Designing a helical minibinder against CTP synthase

A leucine sits in one of the target's loops, a greasy side chain in mostly polar company, with an aspartate two places before it and a lysine just after. The target is CTP synthase (glutamine hydrolyzing) from Acidobacteriota, and the sequence used may be a single domain of the enzyme.

Target sequence: MKELWLLGDRDVRFMTHRALDAVIAQMPGNIRARWVGTDSREVARSADADGVWVVPGTPYRDNEAVYRAIERARVAGQPFLGTCGGFQYAVVEFARHVAGISDAAHAESEPDALKAVISQLPCSLVGQKRTIAVTPGTRLHRICGAAPFVGFHWCNFGVSPSFVDRLTEHGLVVSARADDAGVEAVELPGHPFYLATLFQPQVGSLDGEPLHPIIAEFVAAI

Starting binder, 89 residues: SRSEEIDAAIKRKRVKFAEALDEEEAALREKAEQQIEEEEARTGDKKKVKKAAKRIRRNVRKQEKKALARYQARYADFRQAMEALKRQQ

The predicted pose of the binder on its target:
Amino acid sequence: MKELWLLGDRDVRFMTHRALDAVIAQMPGNIRARWVGTDSREVARSADADGVWVVPGTPYRDNEAVYRAIERARVAGQPFLGTCGGFQYAVVEFARHVAGISDAAHAESEPDALKAVISQLPCSLVGQKRTIAVTPGTRLHRICGAAPFVGFHWCNFGVSPSFVDRLTEHGLVVSARADDAGVEAVELPGHPFYLATLFQPQVGSLDGEPLHPIIAEFVAAI
Amino acid sequence: SRSEEIDAAIKRKRVKFAEALDEEEAALREKAEQQIEEEEARTGDKKKVKKAAKRIRRNVRKQEKKALARYQARYADFRQAMEALKRQQ
Repeated sequence: MKELWLLGDRDVRFMTHRALDAVIAQMPGNIRARWVGTDSREVARSADADGVWVVPGTPYRDNEAVYRAIERARVAGQPFLGTCGGFQYAVVEFARHVAGISDAAHAESEPDALKAVISQLPCSLVGQKRTIAVTPGTRLHRICGAAPFVGFHWCNFGVSPSFVDRLTEHGLVVSARADDAGVEAVELPGHPFYLATLFQPQVGSLDGEPLHPIIAEFVAAI
Repeated sequence: SRSEEIDAAIKRKRVKFAEALDEEEAALREKAEQQIEEEEARTGDKKKVKKAAKRIRRNVRKQEKKALARYQARYADFRQAMEALKRQQ
């Protein structure tokens, strides 16, 4: 039995969280997927899970616990998926600890930060769809193929263009792009499975669609 | 729209202040390297040079923190004023 953590603050009022409940119901029989609240004491033991998915829903009740869980997953080679907020926090964690931008911040929680590597988008993507262009030669390309696909969003924040070069110089691979948000997915090629997307691949599960290929490949890597 | 123009101005100011901070940090580090080179030229005692370098670099980190706080406060004041202007519509 493999343990998959959905790290986030479950709230059934959010359709994107109801979609995650549908994803849990679609897990193969060897995967036990469960919600772990960001303010739970057990988050300090996140390395004990076989995989960690930092799910949408920012700000988290305990932002620092989320950053520490992401760092542990990155350092230990633990399979990691970040979506929406999880993508945003993964970029901040990488910027701080790998790219040497120790004052890197998320503008939602630190609106006065000068080094807002995650900053307000030029227009809101709440409830919005964009065509996602996948970067050839990446894990995302192998998962999804070369054809652009539609990505669903529920966010106001994304990667600031000003920081992209600094992030990629330190090994963060941009694996997808779209209009408005720019960077839509990032990955670490030397890691067993580290992928984060701004778009939310789980939403089709709410309508009974099969697991999104990104989620299926993440689960296979656990 | 006016709201979009205000958001663009906030972003431009943040970028400008972040660039100014980067320039000030680079200047502080360059000055520190010059001071360490001057200490090397002044004395042949490698232990004294190592102690001076540690002190000089610690002072640079202190000055970097002061510069960050100064630019963040200026940006905070600007951003809050612009957000208030946006709400007056």

Every structure described here, and every rise, fall or standstill in binding, was computed rather than measured. A script chose the substitutions, all of them in the binder, and each variant was compared with the baseline, meaning the best design up to that point. The first baseline was the starting binder, which the models could not place on the target with any confidence.

The A76K+Q80K variant, assessed against the target, showed essentially no change in predicted affinity. Both substitutions put lysine on the binder's second helix, a turn apart. The added positive charge did not settle the binder into a reliable position, so there were no contacts to compare, and the starting design remained the baseline.

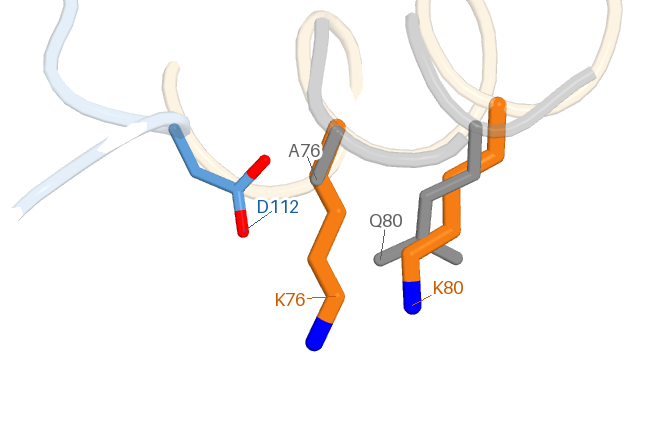
A76K+Q80K near the target's Asp112, with old side chains in gray, new ones in orange and target residues in blue. The close-ups each come from a single predicted structure, whose polar contacts are dashed; the text goes by what most predictions agree on, which may be fewer bonds.

A76P left the design a weaker binder in the prediction. Its placement was still uncertain, so contacts offered no explanation. Proline lacks the backbone NH that a helix uses for hydrogen bonding, and putting it in place of helix-friendly alanine may have distorted the second helix.

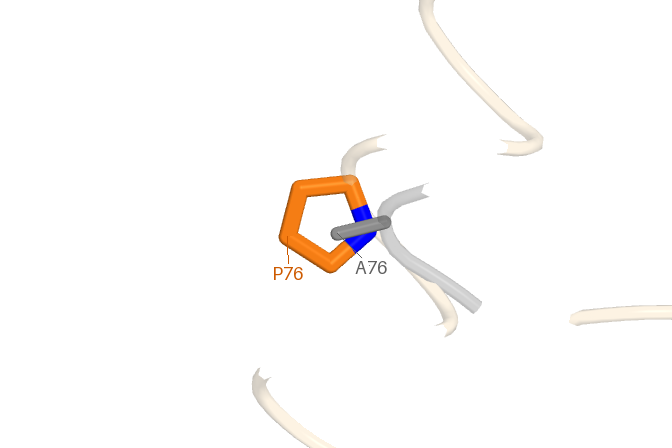
A76P, with the old binder laid onto the new pose and no target residue near enough to be drawn.

Predicted binding strength for D22Y+Q72L was lower than for the baseline. An acid on the first helix and an amide on the second both gave way to more hydrophobic side chains. Neither design had a trustworthy binding position, and the loss could not be traced to either substitution.

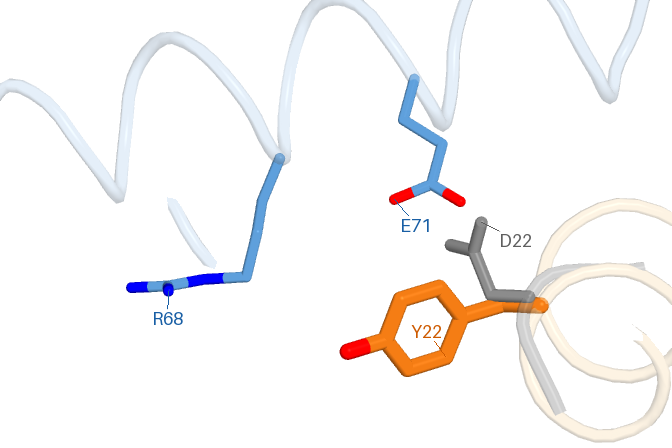
D22Y beside the target's Arg68 and Glu71, with the old binder laid onto the new pose.

The Y71E+R79N variant was modelled as associating with the target less readily than the baseline. It added a negative charge to the second helix and removed a positive one. Again no dependable interface emerged to account for the result, and the starting design stayed in place.

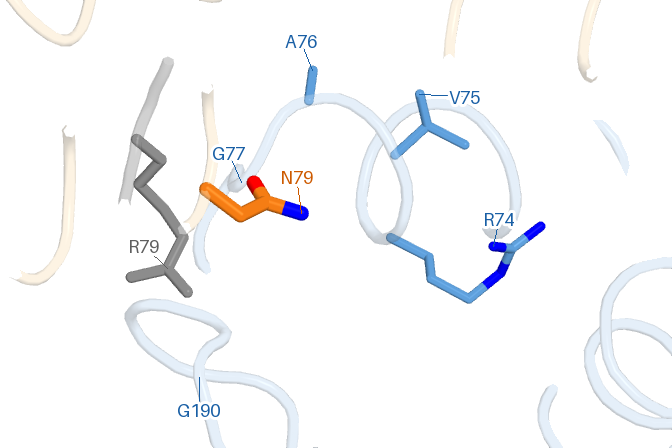
R79N near the target's Arg74, Val75, Ala76, Gly77 and Gly190, with the old binder laid onto the new pose.

Introducing Y75F brought a large improvement in predicted binding. The binder now took up a well-defined position, with Phe75 on its second helix resting against the target's Asp112 and Leu114. Phenylalanine is simply tyrosine without the hydroxyl. A hydroxyl is costly to bury unless it finds a hydrogen-bonding partner, so the bare ring probably suited the surface beside the leucine better. Y75F became the baseline, and from here contacts could be compared before and after a substitution.

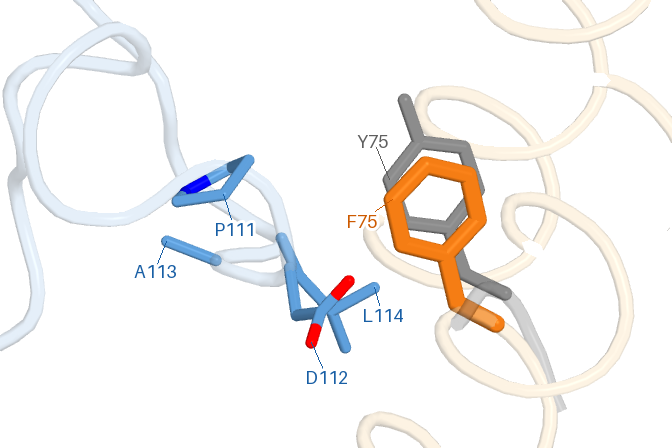
Y75F with the target's Pro111, Asp112, Ala113 and Leu114.

The L68A+A76Y form was predicted to grip the target less tightly. On the second helix, Leu68 had grazed the target's Asp103 and Leu114, whereas alanine grazed only Asp103. Tyr76 lay against the target's Asp112, as the much smaller alanine already had. Elsewhere, the binder's Glu25 gained a salt bridge to the target's Lys115 and its Tyr71 settled against Leu114, but its Lys11, Ala18 and Gln72 each lost a contact. The interface seems to have shifted unprofitably, though either substitution could have been responsible.

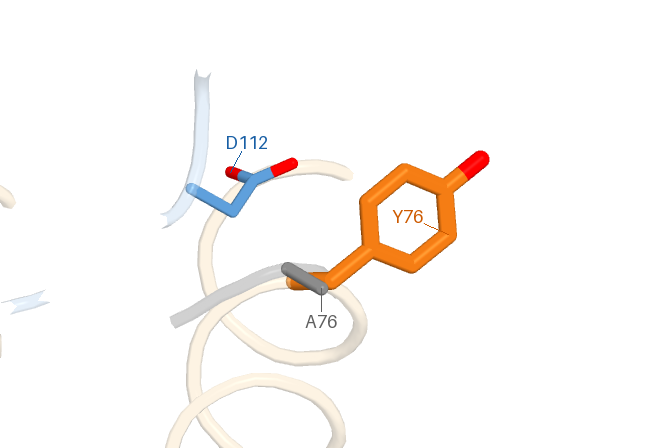
A76Y next to the target's Asp112.

Tested against the target, F17V+D22T gave a loss in computed affinity. Both positions lie on the first helix. Val17 still met the target's Leu114, but valine offers less surface than phenylalanine. Asp22 had formed a salt bridge with the target's Lys115, which neutral threonine only brushed, and the binder's Glu25 took over the pairing. Valine and threonine also branch close to the backbone, which helices tolerate poorly, so packing, charge or helix stability might each have contributed.

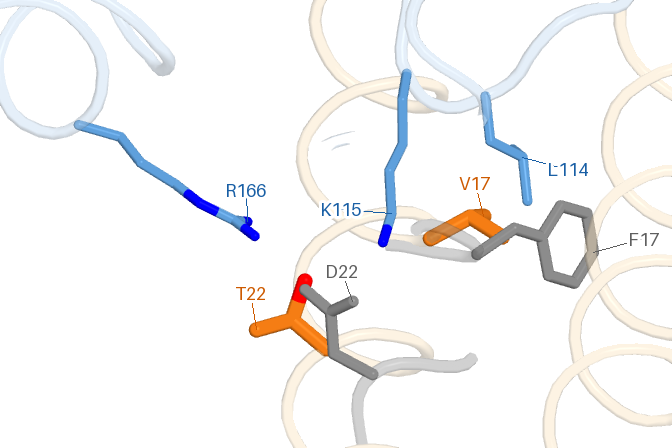
F17V+D22T with the target's Leu114, Lys115 and Arg166.

D22S+Q72N made the design a much weaker binder by prediction. In the baseline, Asp22 paired with the target's Lys115 and Gln72 leaned on the target's Asp112. With serine and asparagine in their places, the binder could no longer be positioned reliably. Losing a charge on one helix and some reach on the other may have been too much at once, but the two effects could not be separated.

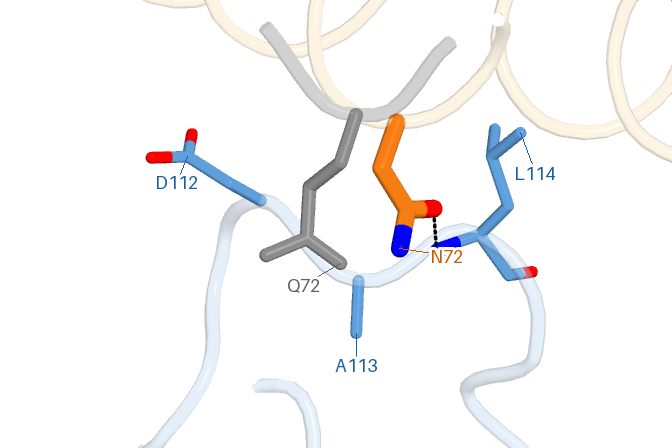
Q72N with the target's Asp112, Ala113 and Leu114.

Computed binding strength for Y71S was about level with the baseline. Tyr71 had made only glancing contact with the target's Leu114, and serine did the same. Next door, the binder's Gln72 traded its packing on Asp112 for a hydrogen bond to the backbone of Leu114. When a large ring can be removed at so little cost, it was probably contributing little. The baseline kept its tyrosine.

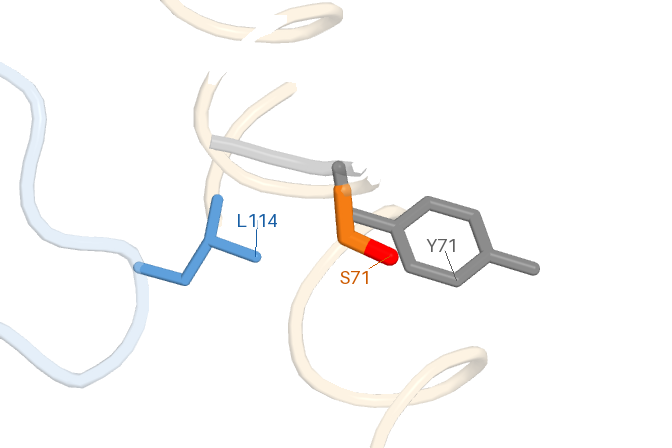
Y71S beside the target's Leu114.

The A18I variant was expected to associate more readily than the baseline. Ala18, on the first helix, had touched the target's Leu114 and Lys115. Isoleucine kept the contact with Leu114 and, in place of Lys115, reached Ser162 and Phe163 in another target loop. The larger hydrophobic side chain appears to have filled space between the loops that a methyl group could not.

The second helix adjusted too, with Phe75 adding the target's Ala113, Arg79 packing against Asp112, and Gln72 moving from Asp112 to the backbone of Leu114. The binder's Asp22 lost its salt bridge to Lys115 and its Lys11 lost a bond to the backbone of Gln120, so those particular pairings were evidently dispensable. A18I joined Y75F in the baseline.

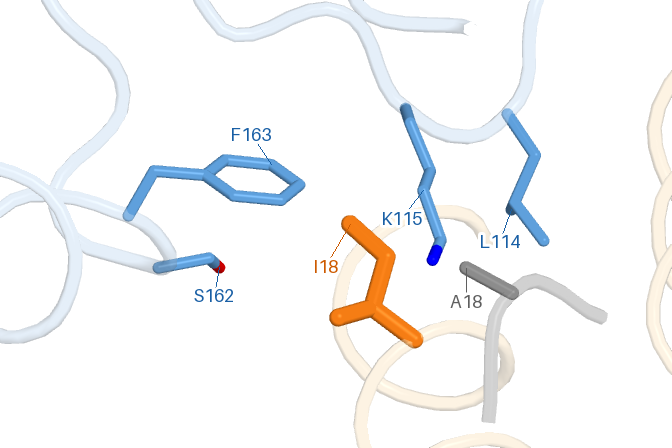
A18I with the target's Leu114, Lys115, Ser162 and Phe163.

With R14I came a steep decline in predicted binding. Arg14, on the first helix, had been doing two jobs: hydrogen bonding to the backbone of the target's Pro111 and Ala113, and packing against Leu114 and Ala116. With isoleucine, the models lost any firm placement of the binder. Loops often leave backbone carbonyls available, and arginine's long stem and hydrogen-donating tip suit them well. Isoleucine has neither the reach nor the donors, which probably explains the loss.

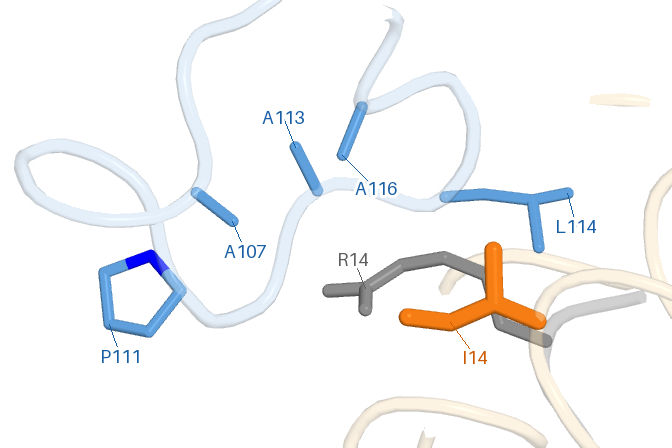
R14I with the target's Ala107, Pro111, Ala113, Leu114 and Ala116, the variant laid onto the earlier design's pose.

The R12Q+Q80R form gripped the target about as tightly as the baseline in the calculations. Position 12 had no lasting contact with the target as either residue. At position 80, glutamine's hydrogen bond and packing with the target's Asp112 became a salt bridge from arginine, while the binder's Lys11 lost its contacts with Gln120 and Leu121. A new salt bridge need not bring a net gain, perhaps especially when it replaces an existing polar bond. Neither substitution was kept.

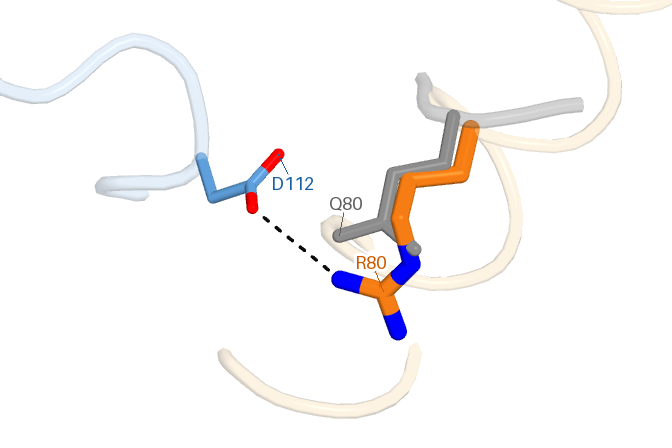
Q80R next to the target's Asp112.

Evaluation of K11R+A76K showed a large gain in predicted affinity. Lys11, on the first helix, had rested on the target's Gln120, a strand residue, and bonded to the backbone of Leu121. Arg11 instead hydrogen bonded to Gln120 and packed against both it and Pro122, while the binder's Asp7 also came to rest on Gln120. Arginine's broad, flat tip may have organized this end of the interface better than lysine's.

On the second helix, Lys76 packed against the target's Asp112 as alanine had, bringing a positive charge near the acid without a modelled salt bridge. The contacts changed more at position 11, but neither substitution was tested alone, and the earlier A76K variant had a different partner and no settled pose. The credit therefore belonged to the pair, and both entered the baseline.

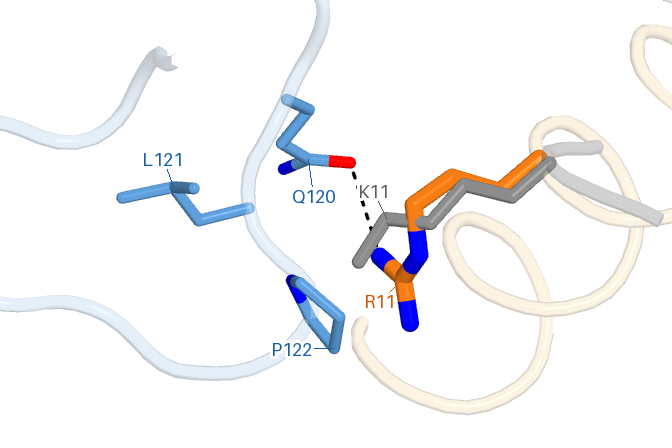
K11R with the target's Gln120, Leu121 and Pro122.

R61N+Y71F left the design a roughly equal binder in the prediction. Position 61, on the second helix, stayed out of steady contact with the target, and Phe71 skimmed the target's Leu114 just as tyrosine had. The same hydroxyl removal that mattered so much at position 75 made no evident difference in this pair, presumably because position 71 lay at the rim of the interface. The baseline was unchanged.

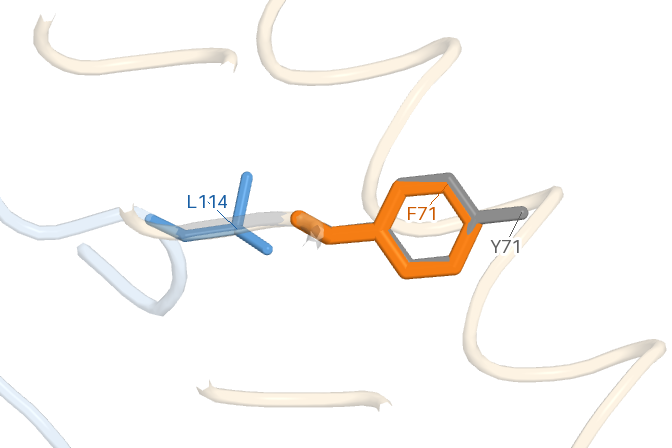
Y71F beside the target's Leu114.

For R14Q+L68A, modelled binding strength fell far below the baseline. Gln14 could still hydrogen bond to the target backbone, at Ala113 and Leu114, but it lost arginine's bond to Pro111 and its packing on Leu114 and Ala116. Leu68, which by now packed against the target's Asp103 and Lys115, gave way to an alanine with no steady contact. The binder's Gln72 picked up contacts with Asp112 and Ala113, while its Asp7 and Arg11 lost their hydrogen bonds to Gln120. Together with R14I, this suggested that position 14 needed both packing and hydrogen bonding, although L68A may have shared the blame.

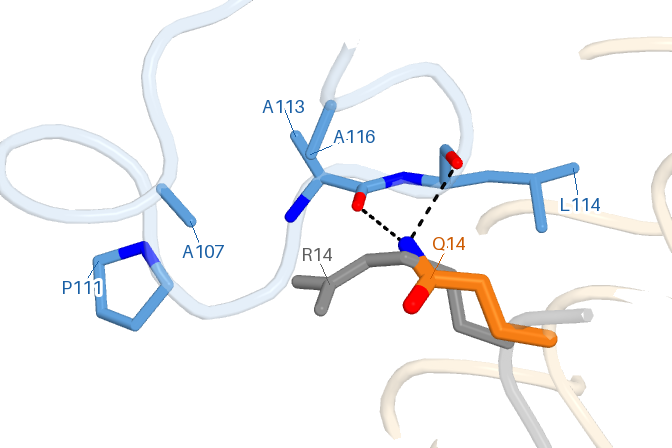
R14Q with the target's Ala107, Pro111, Ala113, Leu114 and Ala116.

The R79V variant was predicted to associate less readily than the baseline. Arg79, on the second helix, had formed a salt bridge with the target's Asp112, bonded to the backbone of Pro111 and packed against both residues. Valine retained only the packing on Asp112. The binder's Arg11, Phe17 and Leu68 also lost contacts, and new ones from its Gln72 did not compensate. A short hydrocarbon side chain seems a poor match for an acid and a backbone carbonyl.

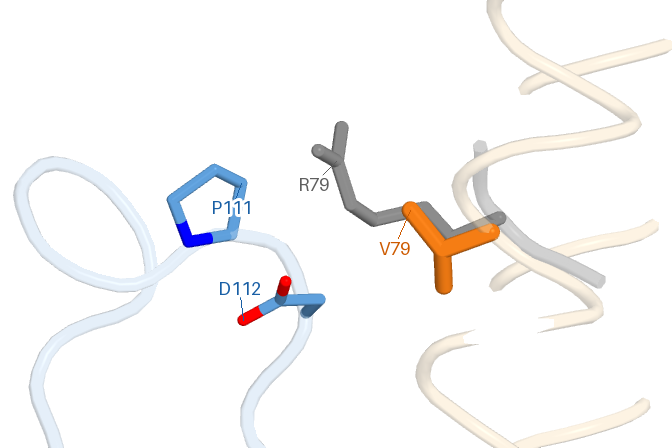
R79V with the target's Pro111 and Asp112.

Introducing F75W produced a sharp drop in computed binding. Tryptophan still lay against the target's Asp112 and Leu114 but lost phenylalanine's contact with Ala113. The binder's Arg14 made new bonds to the target backbone and its Gln72 touched Ala113, while its Asp7 and Arg11 lost their hydrogen bonds to Gln120. The larger ring may have nudged the whole binder out of register. With tyrosine also faring much worse, this spot appeared to select closely for phenylalanine's size and nonpolar edge.

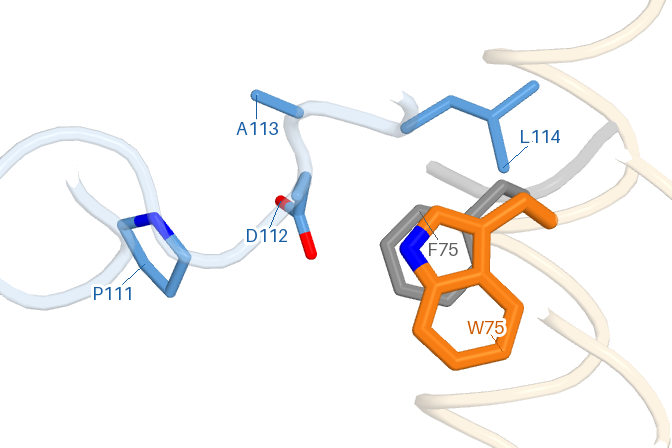
F75W with the target's Pro111, Asp112, Ala113 and Leu114.

The R79K form was predicted to hold the target far less tightly. Lysine preserved the salt bridge with the target's Asp112 but lost the backbone bond to Pro111 and the packing on both residues. The binder's Asp7 and Arg11 again lost their hydrogen bonds to Gln120. Charge alone was apparently not enough, and arginine's ability to engage the acid and the backbone together was probably what counted. The local contacts did not explain why lysine suffered a larger drop than valine.

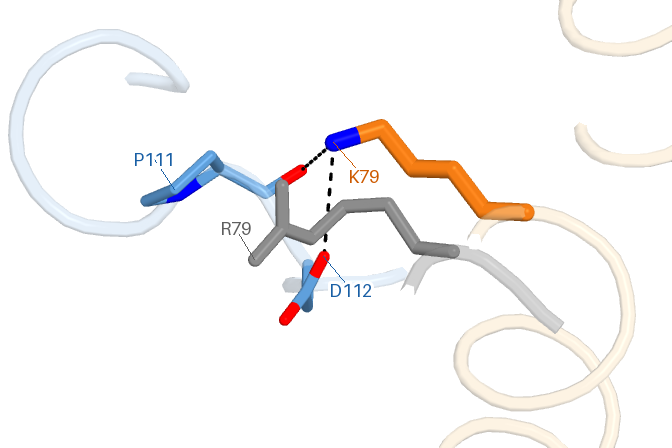
R79K with the target's Pro111 and Asp112.

The best design overall was therefore K11R+A18I+Y75F+A76K. Its predicted binding was far better than that of the starting design, and its interface was modelled with confidence.

Final sequence: SRSEEIDAAIRRKRVKFIEALDEEEAALREKAEQQIEEEEARTGDKKKVKKAAKRIRRNVRKQEKKALARYQARFKDFRQAMEALKRQQ

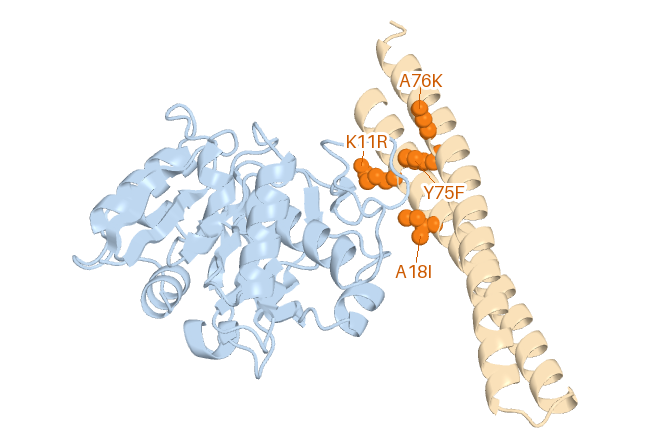
The whole final complex, with the target in pale blue, the binder in pale orange and the side chains that differ from the start as orange spheres.

The predictions favor a binder that surrounds the target's Leu114 with hydrophobic side chains from both helices. Position 75 is best served by phenylalanine, and position 18 by a side chain such as isoleucine that also reaches the target's Ser162 and Phe163. The binder's Phe17 and Gln72 complete this packing, with Gln72 also bonding to the leucine's backbone.

Around that core, the predictions favor arginine: at position 14 for the backbone of the target's Pro111 and Ala113, and at position 79 for Pro111 and Asp112. Arg11, with the binder's Asp7, holds the target's Gln120, though its benefit was seen only together with Lys76, which sits alongside Gln80 against Asp112. The binder's Leu68 covers the target's Asp103 and Lys115, and its Asp22 pairs with Arg166 in the final model. Variants that replaced either were predicted to bind less well, but always carried a second substitution.

Binder positions 12, 61 and 71 look more forgiving. The predictions argue against tyrosine or tryptophan at position 75, proline at position 76, and shorter replacements for Arg14 or Arg79, even ones that preserve hydrogen bonding or charge.